# Side-chain replacements in a minibinder against a DUF4352 protein

The target was a DUF4352 domain-containing protein from Listeriaceae, and the sequence used may represent one domain of it. Its site consisted mostly of strands and loops, with several acidic side chains. The structures and outcomes described here all came from computational prediction, not measurement.

Target sequence: MIKKIAIFGLTILTATTLVACGNPDTSTDKTPKTEETAKDKVSTTKTVDNIDMKIANLKLTESGDGKKDILQVEMNIQNNSNTPFAIGGGDFKLKTAKDKTVKVDPQASNFGDEIAAGKTLTGKAYFNLPKGTEKATLVYQPKDKAEAEWEITIPEKE

Starting binder, 87 residues: NDESLEDQYYRLYNYLKNRIQNLNRLIQIMKQQMQQQKKKGKGKSPKKTKKLQQQIQQLEQQLRRIKKQLEQARERYQKAKKKKKSS

Computed backbone of the complex, before any changes:
Amino acid sequence: MIKKIAIFGLTILTATTLVACGNPDTSTDKTPKTEETAKDKVSTTKTVDNIDMKIANLKLTESGDGKKDILQVEMNIQNNSNTPFAIGGGDFKLKTAKDKTVKVDPQASNFGDEIAAGKTLTGKAYFNLPKGTEKATLVYQPKDKAEAEWEITIPEKE
Amino acid sequence: NDESLEDQYYRLYNYLKNRIQNLNRLIQIMKQQMQQQKKKGKGKSPKKTKKLQQQIQQLEQQLRRIKKQLEQARERYQKAKKKKKSS
């Protein structure tokens, strides 16, 4: 028998840095009124020095040994400045109840790249959470200062 | 925010370095899985073995691209560091 749950089939994701540059074909996505009603805090765009950041998706799965949950945070990050901008999953952390801090899993396929001026990056970061975690705050903090925060509700496990 | 170019390239270098380490580990695991399939299945599931081989090749291409980016980030970091010392 075998347990071949290779991490393999999963999430070989995309280090593709190239999300269409704000091309006009994104016309399907001028929905300012859509998902901002019930979950404004998750879909709210935060701006830091001409960099727009938004949580695009949250997905919760169980770890391979079943002892933890893995939160995948997918970010859309648009560089509206005229210079390249470096950003990666390690710049983010989660604060859970009681102000506990959870960093990205350093062995996961966290994103990290340079976004050219005017371009958008879609990237995923992975956090190991205790089971039963219901809420957290995603914090963007590349150095000593938290630059943006999102309050999130941990989704149902897939 | 007034982050220096040195700080930005240092962060970029570290992101790329971490991605390389993780990608190398993943490729090693997949190669080990491919070897196990060849030993056990001797012609059993050639489709699964070929798929795994193709995925390894794609990851190795990605690894080469990221290694190039790392080298460029390292050079830019060193240039920014030297320029900061001279001022």

The binder faced the site mainly with its first helix, which lay across target residues 86–91 and 106–114. A script chose the replacements, all in the binder. Each trial was built on and compared with the baseline, the best design up to that point.

## Trial 1: histidine in place of Gln8

Gln8, in the first helix, only grazed the target's Pro84, Phe85 and Ala86. After the replacement, predicted affinity was higher, and the variant became the baseline. In a shifted pose, His8 packed against all three residues and the target's Glu114, with which it also formed a hydrogen bond. A flat ring with polar nitrogens probably suited this meeting of nonpolar and acidic surfaces.

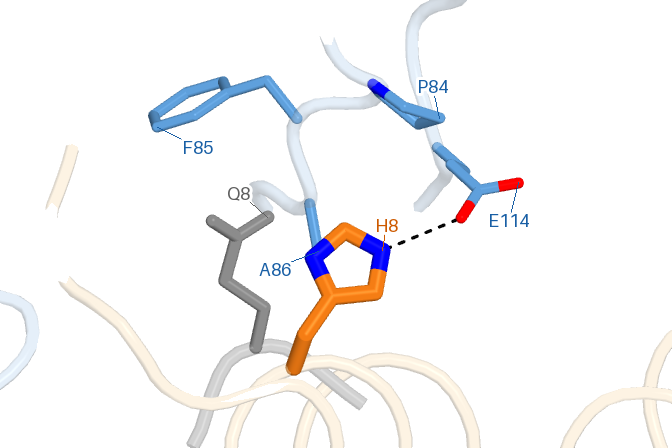
Histidine (orange) in place of Gln8 (gray), with the target's Pro84, Phe85, Ala86 and Glu114 in blue. Only one of the repeated predictions is pictured each time, with dashes for its possible hydrogen bonds; the text goes by what most predictions agree on, which may be fewer bonds.

## Trial 2: serine in place of Asn1, glutamate in place of Leu26, glutamine in place of Lys67

Asn1, at the binder's tip, brushed the target's Asp49 and Phe85. Leu26, in the first helix, rested on the target's Ile12, while Lys67, in the second, had no stable contact. It would seem that the replacements left predicted affinity about where it was, and none was kept. The pose moved: the Ser1 backbone hydrogen-bonded to target Asp49, Glu26 just reached target Ser109, and Gln67 stayed free. Small gains and losses may have cancelled.

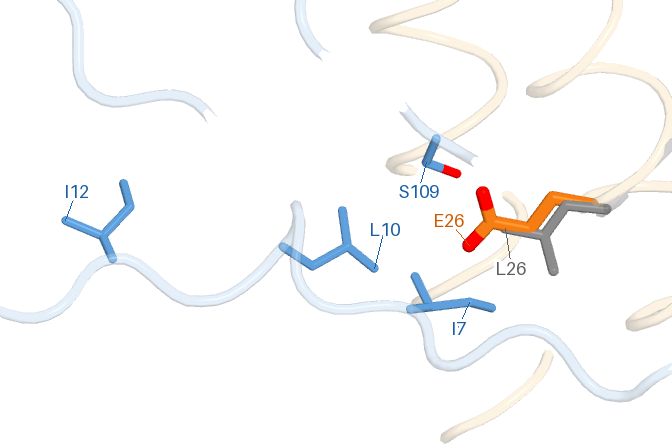
Glutamate in place of Leu26, with the target's Ile7, Leu10, Ile12 and Ser109.

## Trial 3: glutamate in place of Lys83

Lys83, late in the second helix, had no lasting contact with the target. Here glutamate kept predicted binding roughly steady, and the baseline stood. Glu83 likewise made no contact, so the charge reversal was probably too remote to matter.

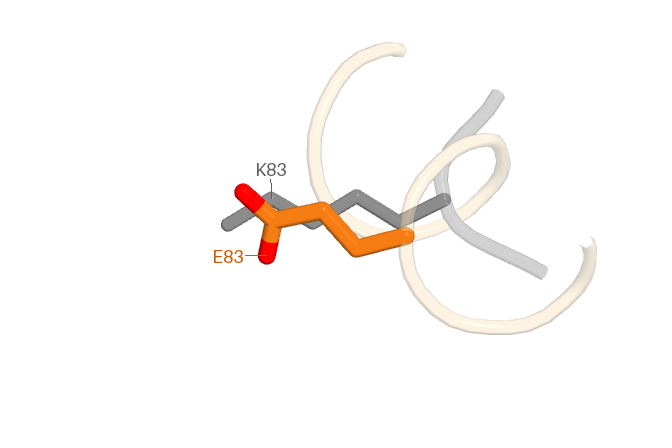
Glutamate in place of Lys83, with no target residue near enough to draw.

## Trial 4: isoleucine in place of Leu23

Leu23 lay in the first helix without engaging the target. After the change to isoleucine, computed affinity was about the same, and leucine was retained. The pose shifted, but Ile23 also stayed off the interface, where similar hydrophobic side chains were apparently interchangeable.

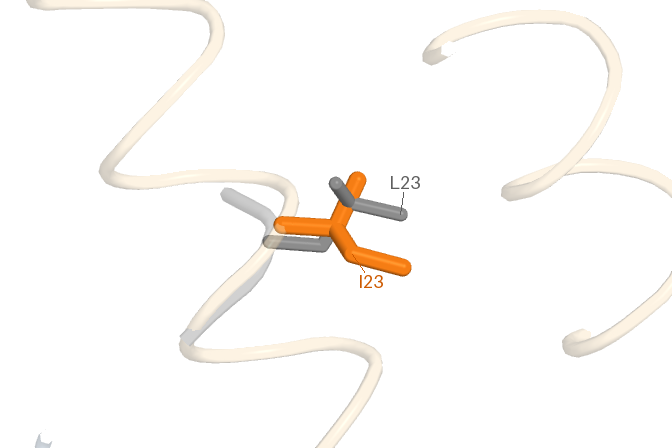
Isoleucine in place of Leu23, with no target residue in range.

## Trial 5: threonine in place of Tyr15, phenylalanine in place of Asn22, methionine in place of Leu59

In the first helix, Tyr15 covered the target's Ala86, Ile87, Gly88, Asp91 and Gly112 and hydrogen-bonded to Asp91. Asn22 bonded to the target backbone at Pro106 and Ala108 and lay against Gln107. Leu59, in the second helix, grazed target Ile12. It would seem that the replacements left predicted affinity far lower, and they were discarded. No reliable pose emerged. Threonine offered much less packing surface and phenylalanine could not supply asparagine's hydrogen bonds, but their effects could not be separated.

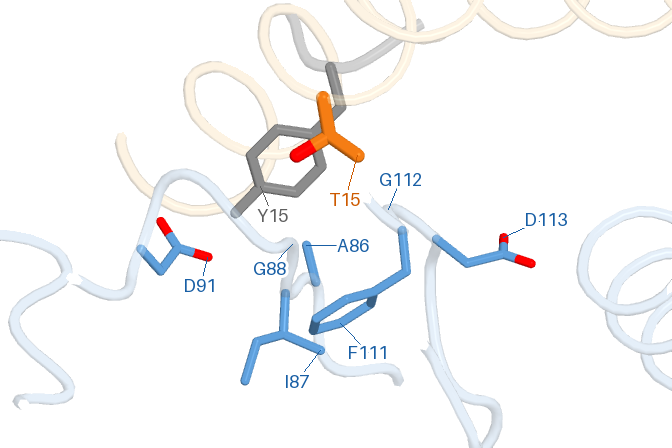
Threonine in place of Tyr15, with target residues including Ala86, Ile87, Gly88, Asp91 and Gly112.

## Trial 6: glutamine in place of Lys67

Lys67 had no persistent partner on the target. Here glutamine, now tested alone, kept modelled binding essentially steady and was not adopted. Gln67 found no partner either, despite a shift in pose, suggesting that this positive charge contributed little.

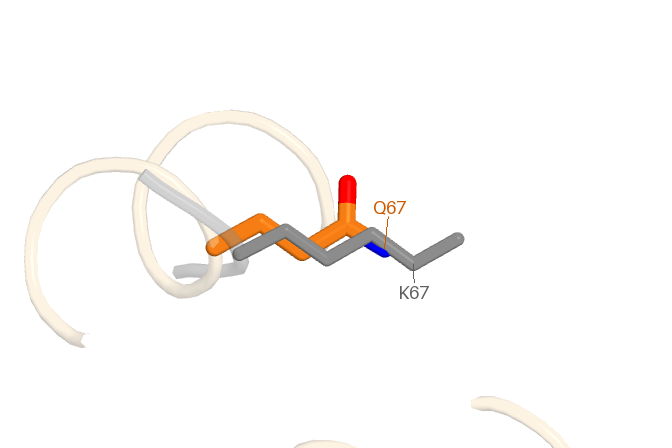
Glutamine in place of Lys67, with no target residue close enough to show.

## Trial 7: glutamine in place of Arg19

Arg19, in the first helix, packed against the target's Gly112, hydrogen-bonded to its backbone and formed a salt bridge with Asp113. After the replacement, predicted affinity was lower, so arginine stayed. In an altered pose, Gln19 bonded to the target backbone at Asn110 and Gly112, and the binder's Asn18 gained a bond to that of Pro106. These neutral bonds apparently did not make up for the lost salt bridge and packing.

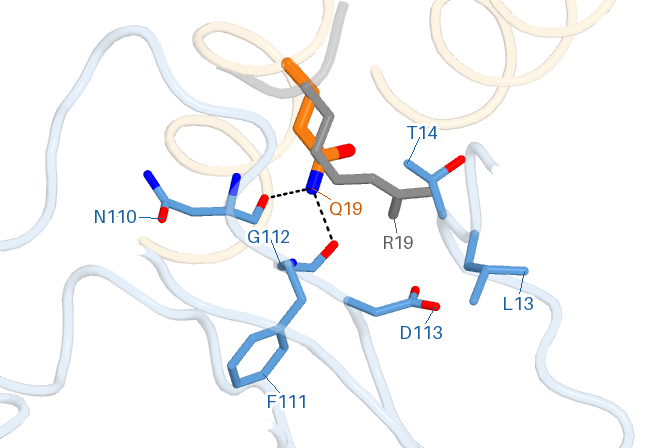
Glutamine in place of Arg19, with target residues including Asn110, Phe111, Gly112 and Asp113.

## Trial 8: leucine in place of Ile29

Ile29, farther along the first helix, leaned on the target's Ile7. It would seem that leucine left computed affinity much as it was, and the baseline was unchanged. The pose moved, Leu29 made no stable contact, and the binder's Arg25 stopped packing against target Gln107. Both lost contacts were probably peripheral.

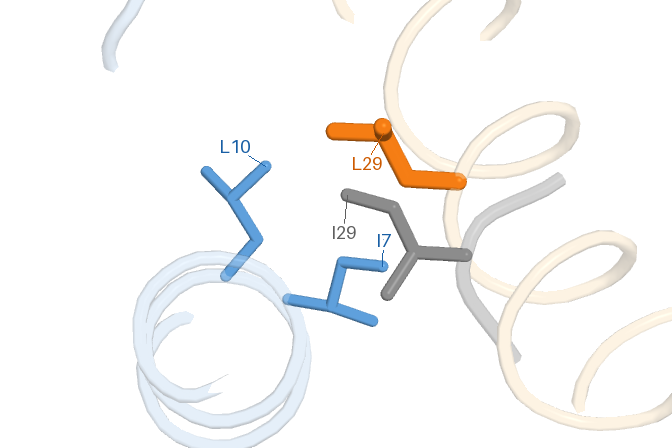
Leucine in place of Ile29, with the target's Ile7 and Leu10.

## Trial 9: glutamine in place of Leu12, proline in place of Arg25, proline in place of Gln69

In the first helix, Leu12 lay against the target's Asp113 and Glu114, and Arg25 against its Gln107. Gln69, in the second, had no steady contact. Here the replacements lowered predicted binding sharply and were dropped. The complex could not be modelled confidently. Proline lacks the backbone hydrogen that helices rely on, so both helices may have been disrupted, although losing Leu12 could also have contributed.

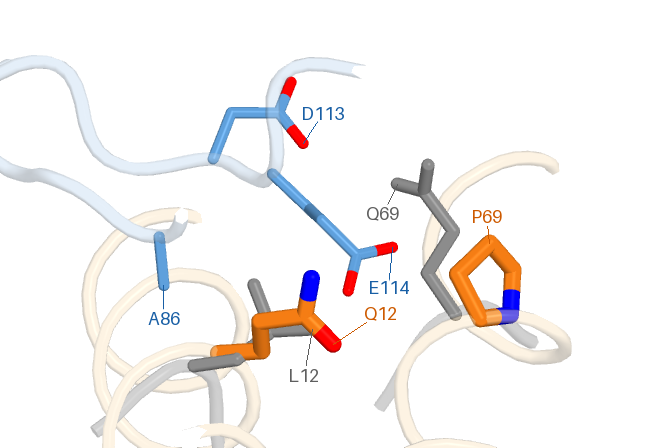
Glutamine in place of Leu12 and proline in place of Gln69, laid onto the baseline pose beside the target's Ala86, Asp113 and Glu114.

## Trial 10: methionine in place of Glu3, proline in place of Leu16, lysine in place of Arg19

Glu3, in the opening loop, lightly touched the target's Lys143, and Leu16, in the first helix, its Gly112. Arg19 engaged target Gly112 and Asp113. After these replacements, predicted affinity was much lower, and none was carried forward. There was no dependable pose. Proline amid the binding helix was a plausible cause, leaving open whether lysine could stand in for arginine.

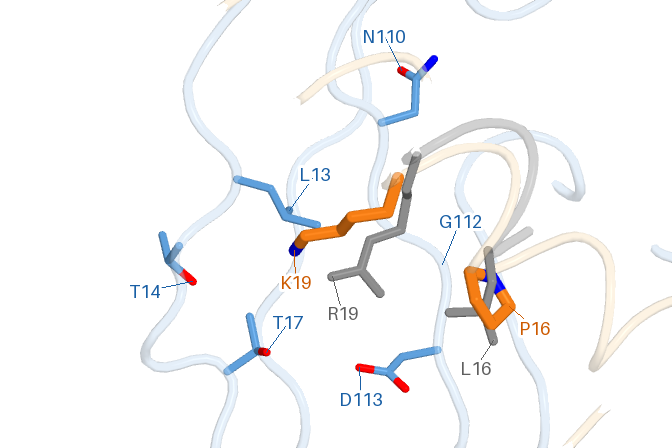
Lysine in place of Arg19 and proline in place of Leu16, laid onto the baseline pose near the target's Asn110, Gly112 and Asp113.

## Trial 11: asparagine in place of Arg19

Arg19 bridged the target's Gly112 backbone and Asp113 carboxylate. It would seem that asparagine left predicted affinity far lower, and it was rejected. The pose shifted, and Asn19 kept only the hydrogen bond to Gly112. Neutral like glutamine but shorter, it fared worse still, suggesting that both charge and reach mattered.

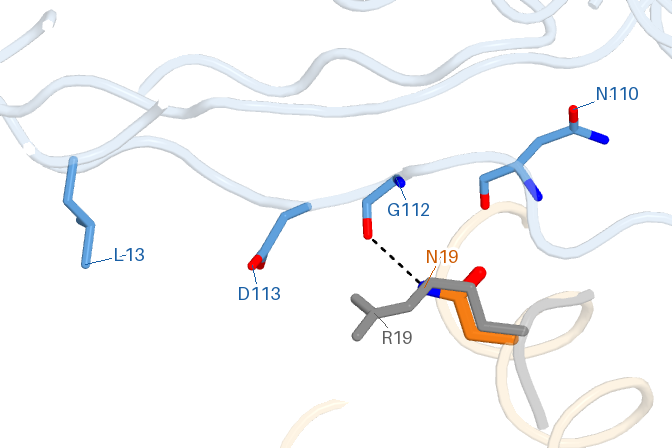
Asparagine in place of Arg19, with the target's Leu13, Asn110, Gly112 and Asp113.

## Trial 12: arginine in place of Gln72

Gln72, in the second helix, held no steady contact with the target. Here arginine kept computed binding about level and was not retained. The pose changed, but Arg72 found no partner; added positive charge apparently did little without one.

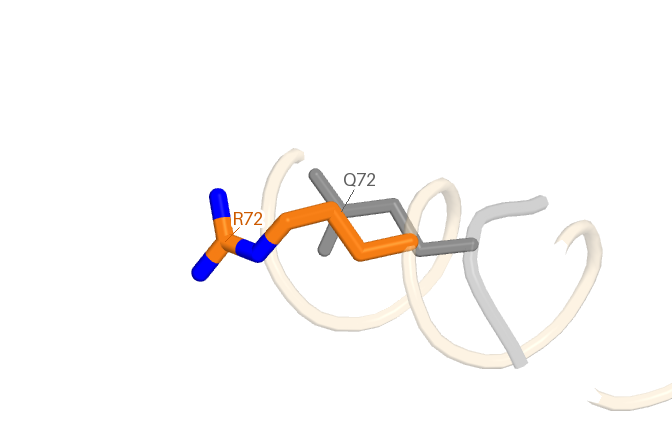
Arginine in place of Gln72, with no target residue near enough to draw.

## Trial 13: glutamine in place of His8, isoleucine in place of Tyr15, arginine in place of Lys31

His8 packed against target residues 84–86 and Glu114, and Tyr15 against residues 86–88, Asp91 and Gly112; each hydrogen-bonded to its acidic neighbour. Lys31, in the first helix, had no stable contact. After the replacements, predicted affinity was lower, and the baseline stood.

In a shifted pose, Gln8 packed only against target Phe85 and bonded to the Ala86 backbone. Ile15 lost Asp91 but kept its other partners, and Arg31 remained free. Contacts gained elsewhere, including a salt bridge from the binder's Arg76 to target Glu114, apparently did not compensate. Losing histidine was a plausible cause, given trial 1, but was not isolated.

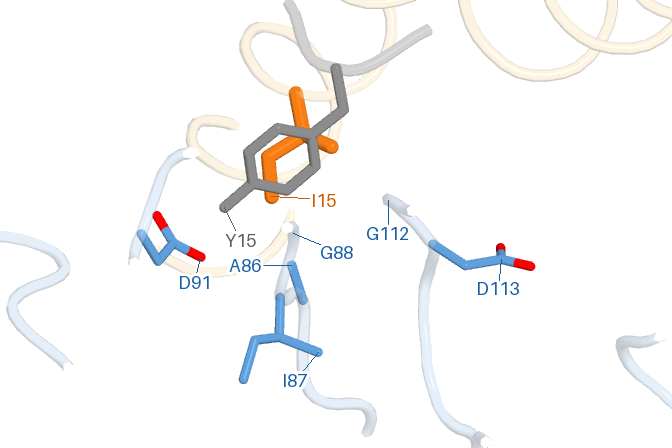
Isoleucine in place of Tyr15, with target residues including Ala86, Ile87, Gly88, Asp91 and Gly112.

## Trial 14: serine in place of Tyr15

Tyr15 spanned the target's Ala86–Gly88 strand and Gly112, with its hydroxyl near Asp91. It would seem that serine left predicted affinity drastically lower, so tyrosine stayed. No trustworthy pose was obtained. Serine retained a hydroxyl but was probably too small and polar to cover this glycine-rich surface.

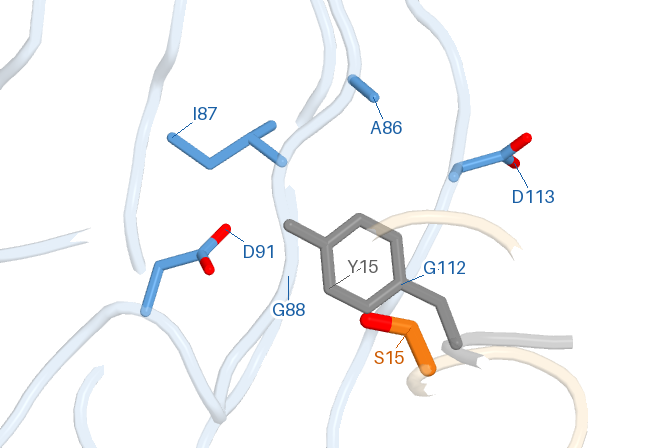
Serine in place of Tyr15, with the target's Ala86, Ile87, Gly88, Asp91, Gly112 and Asp113.

## Trial 15: threonine in place of Arg11, glutamate in place of Arg19, phenylalanine in place of Leu59

Arg11, in the first helix, bonded to the target's Ala86 backbone and formed a salt bridge with Asp91. Arg19 engaged target Gly112 and Asp113, and Leu59 brushed target Ile12. Here the replacements lowered modelled binding greatly and were discarded. The binder could not be placed with confidence. Removing both arginines and setting a negative charge beside Asp113 probably contributed, though the shares were unresolved.

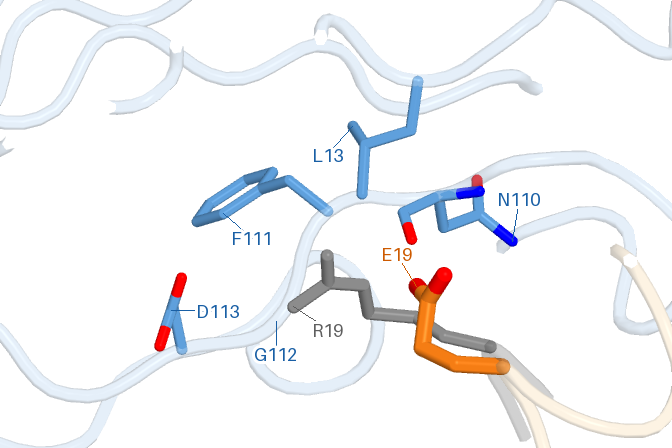
Glutamate in place of Arg19, laid onto the baseline pose near the target's Asn110, Phe111, Gly112 and Asp113.

## Trial 16: glutamate in place of Leu26, lysine in place of Gln69, glutamine in place of Glu75

Leu26 rested on the target's Ile12, while Gln69 and Glu75, both in the second helix, had no lasting contacts. After the replacements, predicted affinity was higher, and all three entered the baseline. In a shifted pose, Lys69 formed a salt bridge with target Asp113, Glu26 grazed target Ser109, and Gln75 stayed free. The new bridge was a plausible explanation, as was removing a negative charge near an acidic site, but no replacement was tested alone.

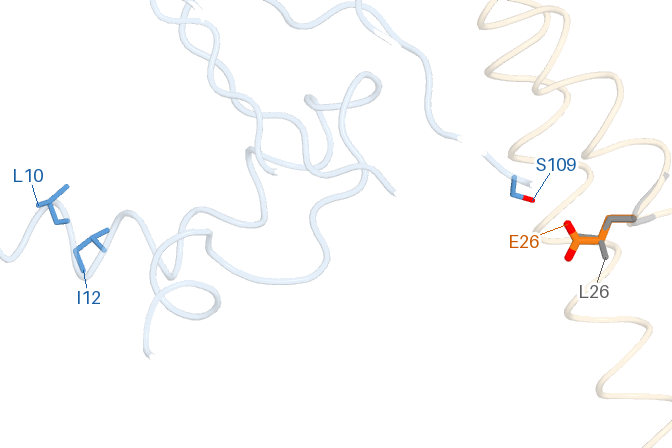
Glutamate in place of Leu26, with the target's Leu10, Ile12 and Ser109.

## Trial 17: phenylalanine in place of Asn18

Asn18, in the first helix, had no steady target contact in this baseline. It would seem that phenylalanine left predicted affinity about where it was, and it was not kept. The pose moved, but the ring apparently found no target surface to pack against.

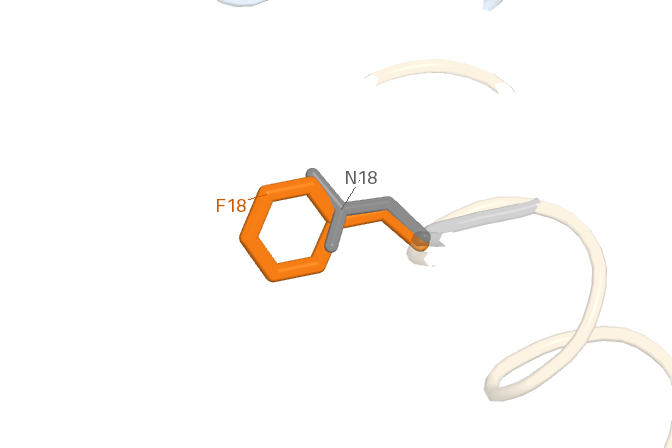
Phenylalanine in place of Asn18, with the old binder laid onto the new pose and no target residue in range.

## Trial 18: isoleucine in place of Tyr15

Tyr15 still covered the target's Ala86–Gly88, Asp91 and Gly112 and hydrogen-bonded to Asp91. Here isoleucine kept predicted binding about steady, and tyrosine was retained. Ile15 packed against Ala86, Ile87 and Gly112 without that bond. The binder's Leu12 moved from target Asp113 to Ala86, Arg19 gained bonds to target Ser109 and Asn110, and Asp7 lost its salt bridge to target Lys143. Set beside serine, this result suggested that hydrophobic bulk mattered more than the hydroxyl.

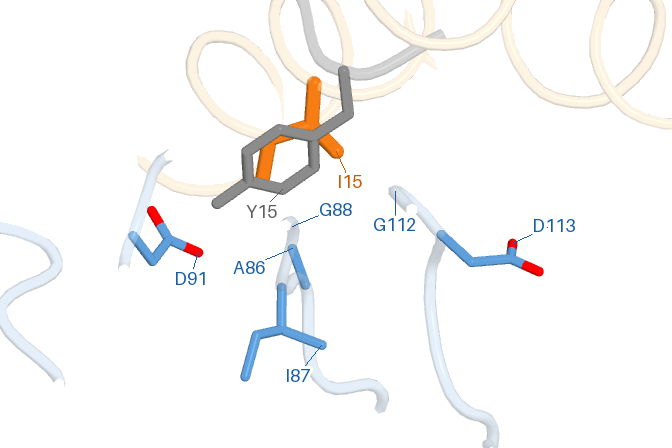
Isoleucine in place of Tyr15, with the target's Ala86, Ile87, Gly88, Asp91, Gly112 and Asp113.

## The resulting design and the target's preferences

The best design was that of trial 16, carrying His8, Glu26, Lys69 and Gln75. Its interface was modelled confidently, and it was predicted to bind better than the starting binder.

Final binder: NDESLEDHYYRLYNYLKNRIQNLNREIQIMKQQMQQQKKKGKGKSPKKTKKLQQQIQQLEQQLRRIKKKLEQARQRYQKAKKKKKSS

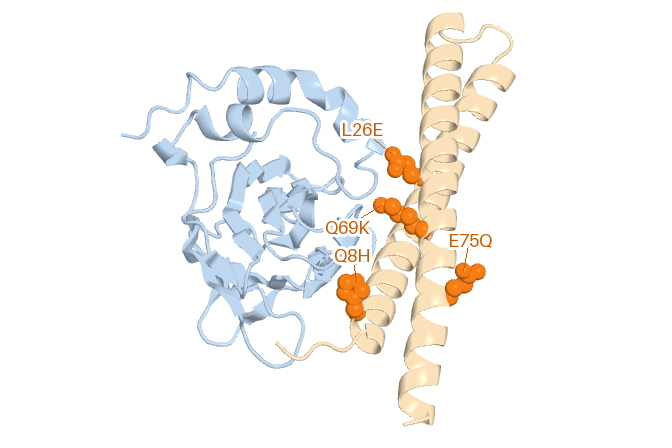
The final complex, with the target in pale blue, the binder in pale orange and side chains differing from the start as orange spheres.

The predictions favored an intact first helix with three well-supported features: histidine at position 8, against target Pro84–Ala86 and Glu114; a bulky hydrophobic residue, tyrosine or isoleucine, at 15, over target Ala86, Ile87 and Gly112; and long, positively charged arginine at 19, reaching target Asp113. The modelled interface also used the binder's Arg11 and Lys69 for salt bridges, Leu12 for packing and Asn22 for bonds to the target backbone, although none was tested singly.

The predictions disfavored a small polar residue at 15, neutral amides at 19 and combinations that put proline in a helix. Replacements that made no contact with the target, tried alone, brought no predicted gain.